Student: The target is a toxin from Mesorhizobium, possibly just one domain of it.

Target sequence: MKRTVRFSPKANADLNGIWDYSLNQWGEERAEAYIRSIHSVITLIDRFPAIARNASDIRPGLLKYAVGSHVVYLRMNEQSIDVVRILHQQMDYPRHL

Starting nanobody: DVQLVESGGGLVQPGGSLRLSCAYSGSVYNIVDVDWYRQAPGKERELVAGIVLGIIGTADSTNYADSVKGRFTISRDSAKNTVYLQMNSLKPEDTAVYYCNAAYWEGNTRYNYWGQGTQVTVSS

Folding the sequences together gives this model.
């Protein structure tokens, strides 16, 4: 069935920051669409785990997937998806994880 | 909240066809996937087919259980807020209650909604 999805405190803050920035730059409609794109990527990974890229070079067991200008970092098993961070593509990933 | 209503079930002979409908209503703009599950008597509910609604610039993504590949097709009509399951070449082992399930997102939380189910019976 569908896995339980959990956001770390930092990942939740990341999502809120993306919302705030997107709202200020593009307005509510486009900001909502962008957040929905992040939700859709998590849903796709739950459905098709193999699409997530290996990021074990950063942290053991870490997976990643790019969406828009961001990268979703996560861990998963048969029961859960744990979203670790959602960082802008230009950020120094090891320092922000 | 989201409501899901299944329809289109019935009694059909082996080799026949049915089209199931899942109409969703309510706060539909936050739905990101819609799936069909089925449950035969004495068995666990199993995924039959799913559709992840495409984001801007992407097509919908679909997936199927091995037992139905090539026979069933999932599709959607976004103008009618409806997902369809076209079931061809039906077999007695396809007999089950078919359930629609949708994931609704609110911020960082994914909620799941289920329909009441529709019975499909394939009998010779």
């Amino acid at each position: 069935m569908k896995r339980t999805v959990r956001f770390s405190p930092k990942a939740n803050a990341d999502l809120n920051g993306i919302w705030d920035y997107s709202l200020n730059q593009w307005g509510e409609e486009r900001a909502e669409a962008y957040i929905r794109s992040i939700h859709s990527v998590i849903t796709l990974i739950d459905r098709f785990p193999a699409i997530a890229r290996n990021a074990s070079d950063i942290r053991p067991g870490l997976l990643k997937y790019a969406v828009g200008s961001h990268v979703v970092y996560l861990r998963m098993n048969e029961q859960s998806i744990d979203v670790v961070r959602i960082l802008h593509q230009q950020m120094d990933y090891p320092r922000h994880l | 909240d989201v409501q899901l209503v299944e329809s289109g079930g019935g009694l059909v002979q082996p080799g026949g066809s049915l089209r199931l409908s899942c109409a969703y209503s309510g706060s539909v703009y936050n739905i990101v996937d819609v799936d069909w599950y089925r449950q035969a008597p004495g068995k666990e509910r199993e995924l039959v087919a799913g559709i992840v609604l495409g984001i801007i610039g992407t097509a919908d993504s679909t997936n199927y259980a091995d037992s139905v590949k090539g026979r069933f097709t999932i599709s959607r009509d976004s103008a009618k807020n409806t997902v369809y399951l076209q079931m061809n070449s039906l077999k007695p082992e396809d007999t089950a209650v078919y359930y629609c399930n949708a994931a609704y997102w609110e911020g960082n939380t994914r909620y799941n909604y289920w329909g009441q189910g529709t019975q499909v019976t394939v009998s010779s």

Tutor: All the structures and outcomes we discuss are computed predictions, and none has been measured.

Student: Numbering each chain sequentially, the first trial makes G50D and N112D in the binder. Gly50 in CDR2 grazes the target's Arg47, and Asn112 in CDR3 hydrogen-bonds to its Lys2. What happens?

Tutor: Predicted binding is far weaker, so the starting design remains the parent. No reliable pose emerges. Acids near lysine and arginine look attractive, but position 50 may lack room for a side chain.

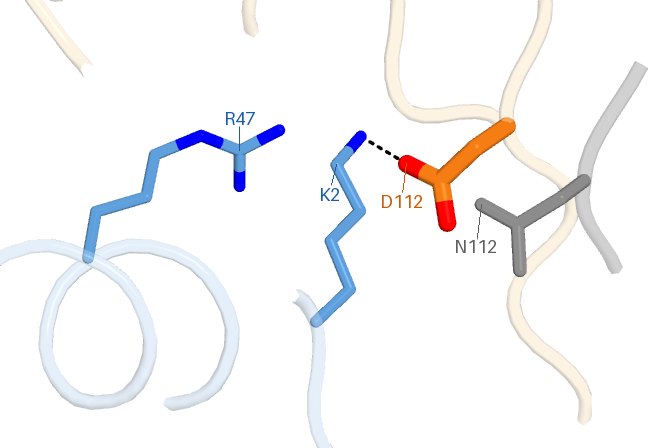
N112D near the target's Lys2 and Arg47, with the old side chain gray, the new one orange and target residues blue. Only one of the repeated predictions is pictured each time, with dashes for its possible hydrogen bonds; the text goes by what most predictions agree on, which may be fewer bonds.

Student: Next come I56R and N101F. Ile56 in CDR2 has no stable contact, while Asn101 in CDR3 hydrogen-bonds to the target's Lys2.

Tutor: The pair ranks worse and is dropped. Arg56 meets the target's Glu29 and forms a salt bridge with its Glu32. Phe101 lies against Lys2 without a hydrogen bond, and the binder's Asp33 loses its bridge to that lysine. Those losses may outweigh the new bridge.

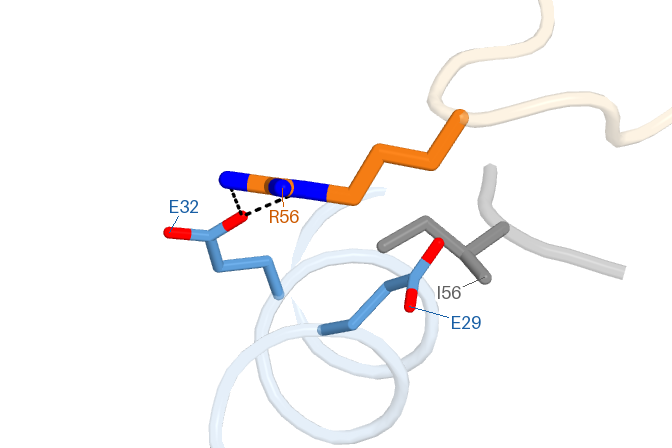
I56R with the target's Glu29 and Glu32, the old binder overlaid on the new pose.

Student: What about I55F with N108Y? Ile55 in CDR2 skims the target's Arg36, Ser37 and Ser40. Asn108 in CDR3 rests on its Phe7 and hydrogen-bonds to its Asn12.

Tutor: The ranking hardly moves, and the parent stays. Phe55 settles against both serines, while Tyr108 touches Phe7 and Asn12 without the hydrogen bond. The rings seem to fit but bring no net benefit.

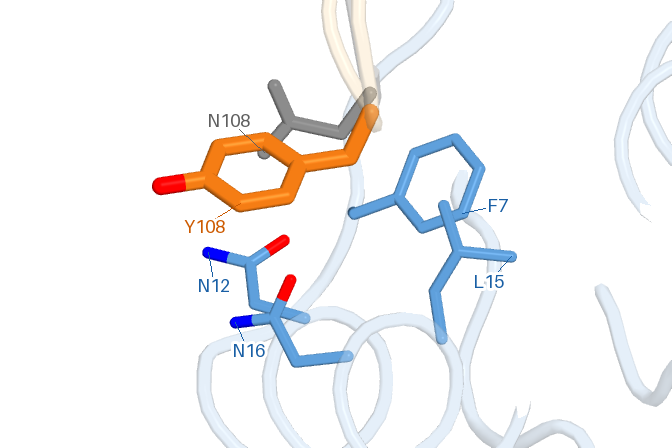
N108Y beside the target's Phe7, Asn12, Leu15 and Asn16.

Student: And Y29T with D33Q, both in CDR1? Tyr29 meets the target's Arg36 through packing and a backbone hydrogen bond. Asp33 forms salt bridges with its Lys2 and Arg47 and touches its Thr43.

Tutor: This underperforms badly in silico and is discarded. The model cannot place the binder with confidence. Removing a negative charge and a large side chain together may cost too much, though their shares are unknown.

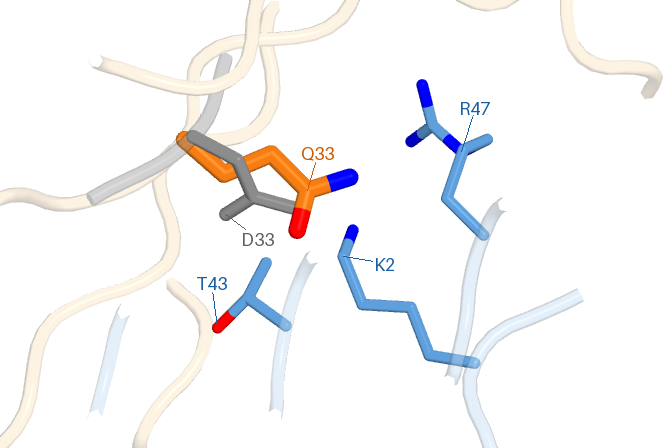
D33Q with the target's Lys2, Thr43 and Arg47.

Student: Now I51Q and R110D. Ile51 in CDR2 only brushes the target's Arg47. Arg110 in CDR3 lies against its Lys2, hydrogen-bonds to its Arg3 backbone and pairs with its Asp46.

Tutor: Predicted affinity decreases sharply, with no trustworthy pose, so neither is kept. Asp110 could repel Asp46, and Gln51 could disturb the nanobody's own packing.

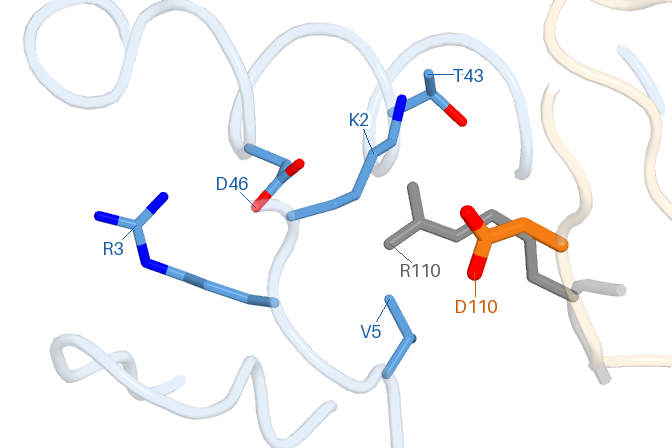
R110D among the target's Lys2, Arg3, Val5, Thr43 and Asp46.

Student: How do Y29H and G50N fare? They replace the tyrosine on the target's Arg36 and the glycine near its Arg47.

Tutor: They rank far worse and are set aside, again without a dependable pose. Both replacements of Gly50 accompany a collapse, which suggests crowding, but both smaller replacements of Tyr29 do too.

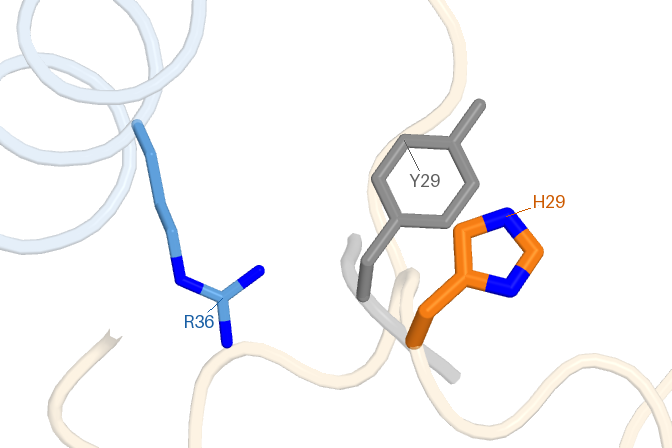
Y29H beside the target's Arg36.

Student: Then N30G and N108T. Asn30 in CDR1 has no lasting contact, and Asn108 touches the target's Phe7 and hydrogen-bonds to its Asn12.

Tutor: This design outperforms the parent in silico and replaces it. Gly30 still has no steady partner, and Thr108 packs against Phe7 and Asn12 without the hydrogen bond. The contacts don't explain the gain, though glycine might let CDR1 bend more comfortably.

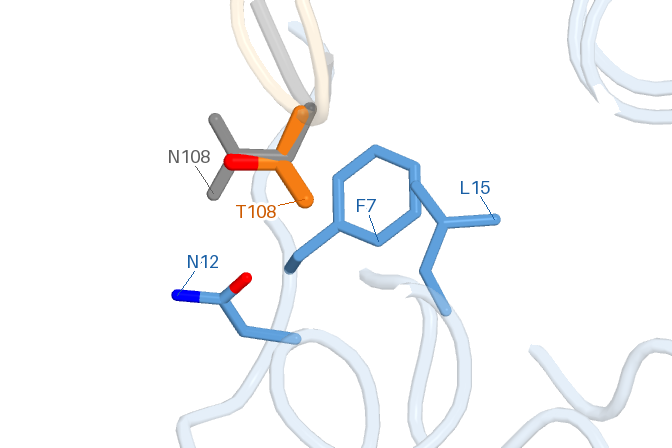
N108T with the target's Phe7, Asn12 and Leu15.

Student: What do I55L and I56H do? In this parent, Ile55 rests on the target's Ser37 and Ser40, and Ile56 has no regular partner.

Tutor: Predicted binding is essentially unchanged, so both isoleucines stay. Leu55 sits on the target's Arg36 and Ser37, and His56 reaches its Ala33. This part of CDR2 seems able to swap contacts with little consequence.

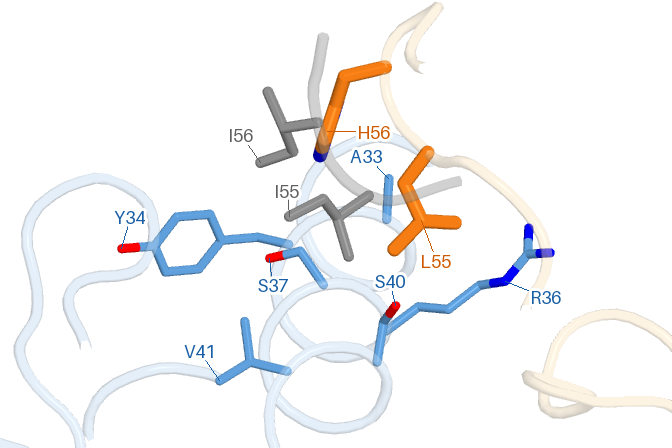
I55L and I56H along the target's Ala33, Tyr34, Arg36, Ser37, Ser40 and Val41.

Student: Next are G54F and A103D. Gly54 in CDR2 makes no steady contact, and Ala103 in CDR3 just reaches the target's Lys2.

Tutor: Predicted affinity increases, and this becomes the parent. Phe54 lies against the target's Arg36, and Asp103 forms a salt bridge with Lys2, while the binder's Asn101 loses its hydrogen bond there. Aromatic rings pair well with arginine, as acids do with lysine, so either could be responsible.

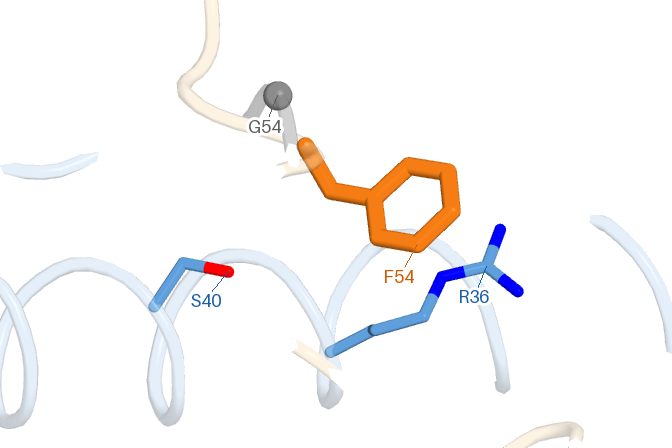
G54F near the target's Arg36 and Ser40.

Student: And Y29R with L53M? Tyr29 now contacts the target's Glu32 and Arg36, while Leu53 in CDR2 makes a backbone hydrogen bond to its Ser40.

Tutor: The pair ranks better and is carried forward. Arg29 forms a salt bridge with Glu32 and a backbone hydrogen bond to Arg36, and Met53 keeps the Ser40 bond. Arginine offers reach and charge that threonine and histidine would struggle to match, a plausible explanation, although Met53 may contribute.

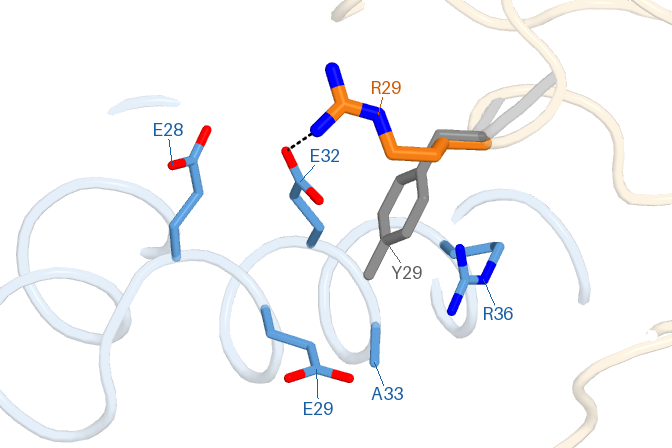
Y29R with the target's Glu28, Glu29, Glu32, Ala33 and Arg36.

Student: What about T108V and R110L? Thr108 sits on the target's Phe7 and Asn12, and Arg110 engages its Lys2, Arg3 and Asp46.

Tutor: They perform about as well as the parent in silico, and it stays. Val108 keeps the same neighbors, while Leu110 moves onto the target's Met1 and Val5. Hydrophobic packing may compensate for the lost Asp46 bridge, as may new backbone bonds from CDR1 to the target's Arg36.

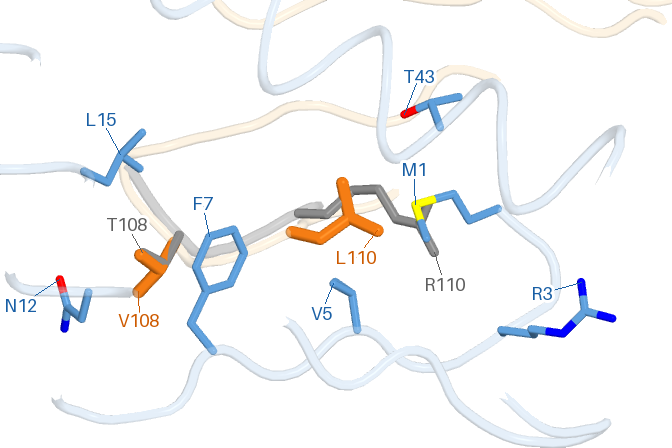
R110L and T108V with the target's Met1, Arg3, Val5, Phe7, Asn12, Leu15 and Thr43.

Student: Now F54I and R110P, replacing the ring on the target's Arg36 and the arginine at its Lys2, Arg3 and Asp46.

Tutor: Predicted binding is much weaker, and both are rejected. Ile54 leaves Arg36 and only grazes the target's Ser40 and Leu44. Pro110 touches its Met1 and Val5, as leucine does, so the lost Asp46 bridge alone seems an unlikely cause. The missing ring or proline's constrained backbone could be responsible.

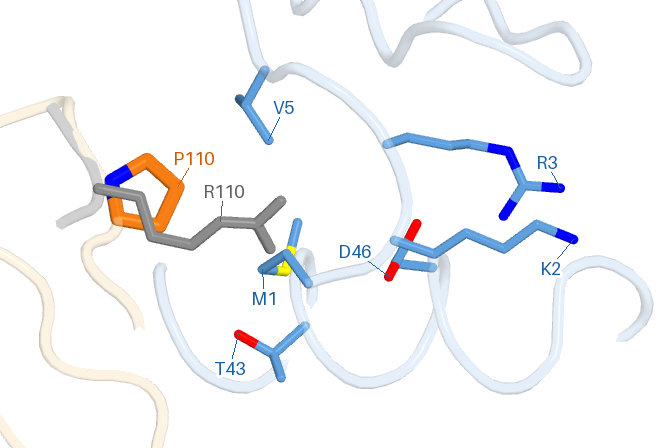
R110P among the target's Met1, Lys2, Arg3, Val5, Thr43 and Asp46.

Student: How about D33S with F54W? Asp33 bridges the target's Lys2 and Arg47 and touches its Thr43, while Phe54 rests on its Arg36.

Tutor: Predicted affinity holds about level, so the parent is retained. Ser33 hydrogen-bonds to Arg47, Trp54 covers the target's Ala33 and Arg36, and the binder's Asn101 regains Lys2. The charge at 33 appears dispensable here, perhaps because the binder also carries Asp35 and Asp103.

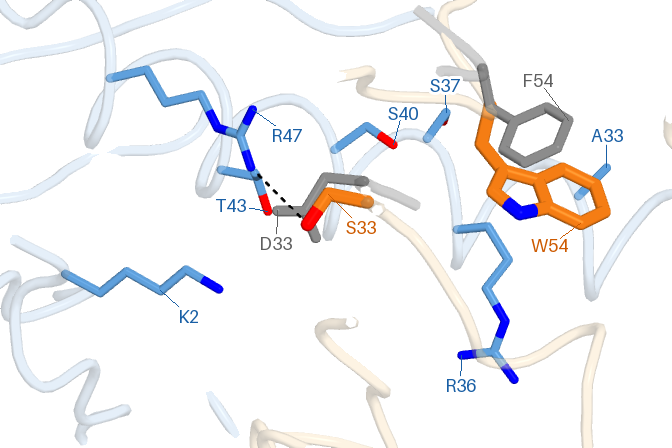
D33S and F54W with the target's Lys2, Ala33, Arg36, Ser37, Ser40, Thr43 and Arg47.

Student: Then G107Y and R110Y. Gly107 in CDR3 makes a backbone hydrogen bond to the target's His39, and Arg110 contacts its Lys2, Arg3 and Asp46.

Tutor: It ranks about equally, leaving the parent in place. Tyr107 preserves the His39 bond. Tyr110 lies on the target's Met1 and Val5 and hydrogen-bonds to its backbone at Arg3 and Val5. That may offset the lost salt bridges, including those from the binder's Asp33 and Asp103 to Lys2.

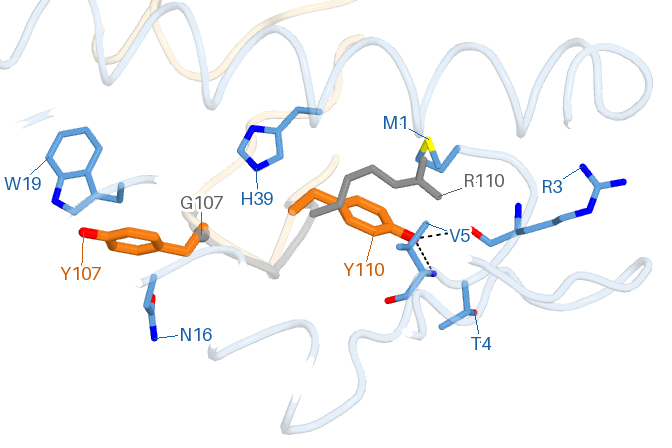
R110Y and G107Y with the target's Met1, Arg3, Thr4, Val5, Asn16, Trp19 and His39.

Student: What follows from I51W and M53Q? Ile51 has only a glancing contact with the target's Arg47, and Met53 bonds through its backbone to the target's Ser40.

Tutor: The design ranks far worse and is dropped. Those contacts survive, but the binder's Phe54 slides from the target's Arg36 to its Ser40 and Leu44, and the binder's Val52 leaves Arg47. The substitutions may reshape CDR2.

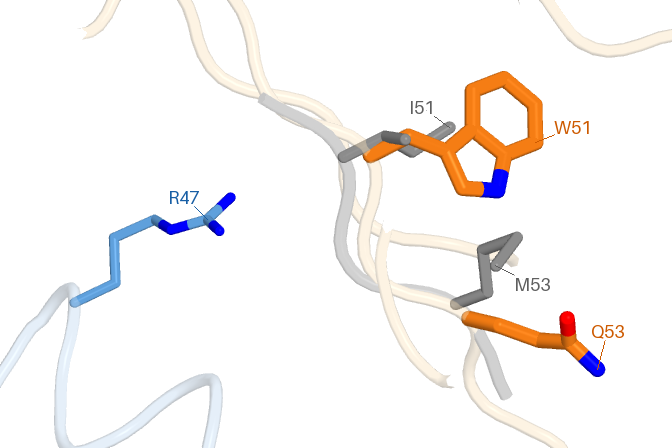
M53Q and I51W near the target's Arg47.

Student: And D33T with D35Y? Both CDR1 aspartates form salt bridges with the target's Lys2 and Arg47, and Asp33 also touches its Thr43.

Tutor: Predicted affinity decreases steeply, so the aspartates stay. Thr33 keeps only the Thr43 contact, and Tyr35 leans on Lys2 and Arg47 without balancing their charge. Since serine at 33 is tolerated alongside Trp54, losing Asp35 or both acids is the likelier problem, perhaps compounded by tyrosine's bulk.

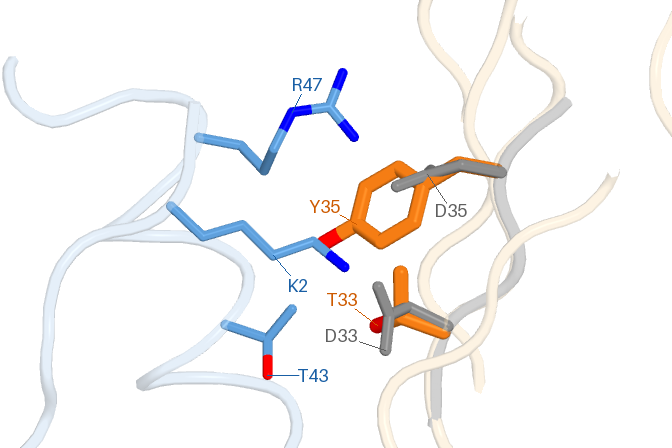
D35Y and D33T facing the target's Lys2, Thr43 and Arg47.

Student: Next, V52T and W105H. Val52 in CDR2 nestles among the target's Ser40, Thr43, Leu44 and Arg47. Trp105 in CDR3 covers its Val5, Phe7, His39 and Ile42.

Tutor: This underperforms heavily in silico and isn't kept. Thr52 sits much like valine and hydrogen-bonds to Arg47, but His105 reaches only His39, and the binder's Arg110 shifts off the target's Asp46. Uncovering the hydrophobic patch is probably costly.

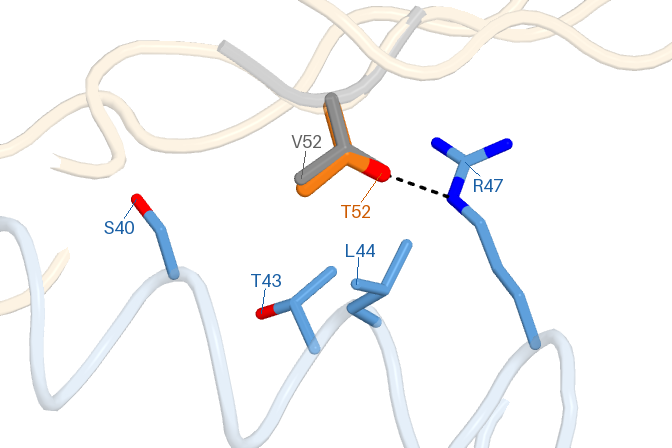
V52T with the target's Ser40, Thr43, Leu44 and Arg47.

Student: What about I51Y and W105T? Ile51 skims the target's Arg47, and Trp105 spans that same patch.

Tutor: Predicted binding is weaker, and the parent stands. Tyr51 has no stable contact, and Thr105 touches only the target's His39. Again a smaller residue leaves the patch exposed, a likely penalty, although Tyr51 may share the blame.

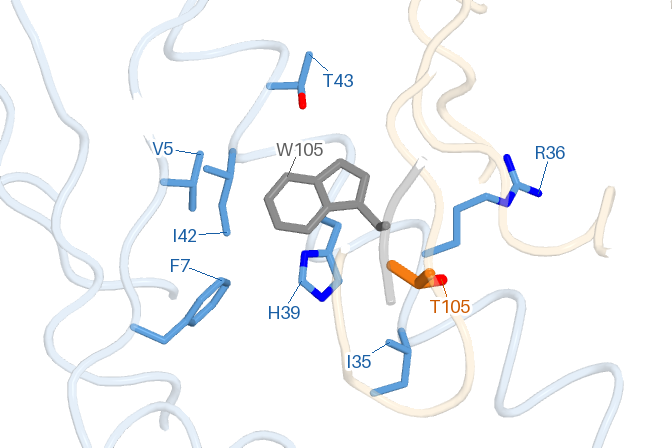
W105T with the target's Val5, Phe7, Ile35, Arg36, His39, Ile42 and Thr43.

Student: Which design is best overall?

Tutor: The one carrying N30G, N108T, G54F, A103D, Y29R and L53M. It ranks far better than the start, with a confidently predicted interface.

Final sequence: DVQLVESGGGLVQPGGSLRLSCAYSGSVRGIVDVDWYRQAPGKERELVAGIVMFIIGTADSTNYADSVKGRFTISRDSAKNTVYLQMNSLKPEDTAVYYCNADYWEGTTRYNYWGQGTQVTVSS

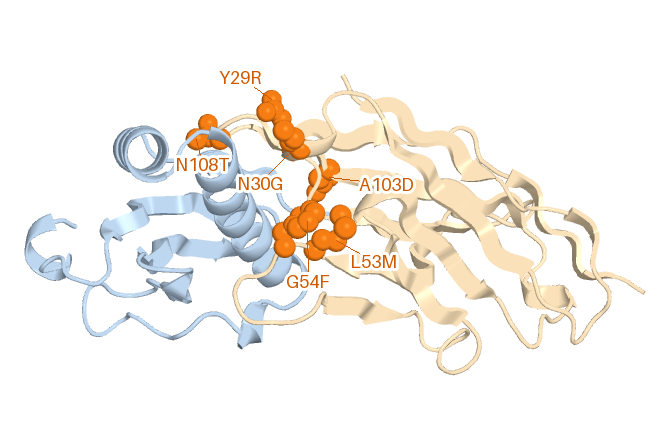
The final complex, with the target pale blue, the binder pale orange and the side chains that differ from the start as orange spheres.

Student: So what does this target want from a binder?

Tutor: The predictions favor acids facing the target's Lys2 and Arg47, supplied by the binder's Asp33, Asp35 and Asp103. They favor a large hydrophobic ring, Trp105, over the target's Val5, Phe7 and Ile42. Along the target's helix, they favor the binder's Arg29 against Glu32, an aromatic at 54 against Arg36, and compact Val52 near Thr43 and Leu44. Binder positions 55, 107 and 108 look permissive, and 110 accepts arginine, leucine or tyrosine.

Designs fare poorly when they shrink Trp105, remove both CDR1 acids, put threonine or histidine at 29, put aspartate or proline at 110, or replace Gly50 or Ile51. Every substitution comes with a partner, so these remain inferences about what the predictions favor.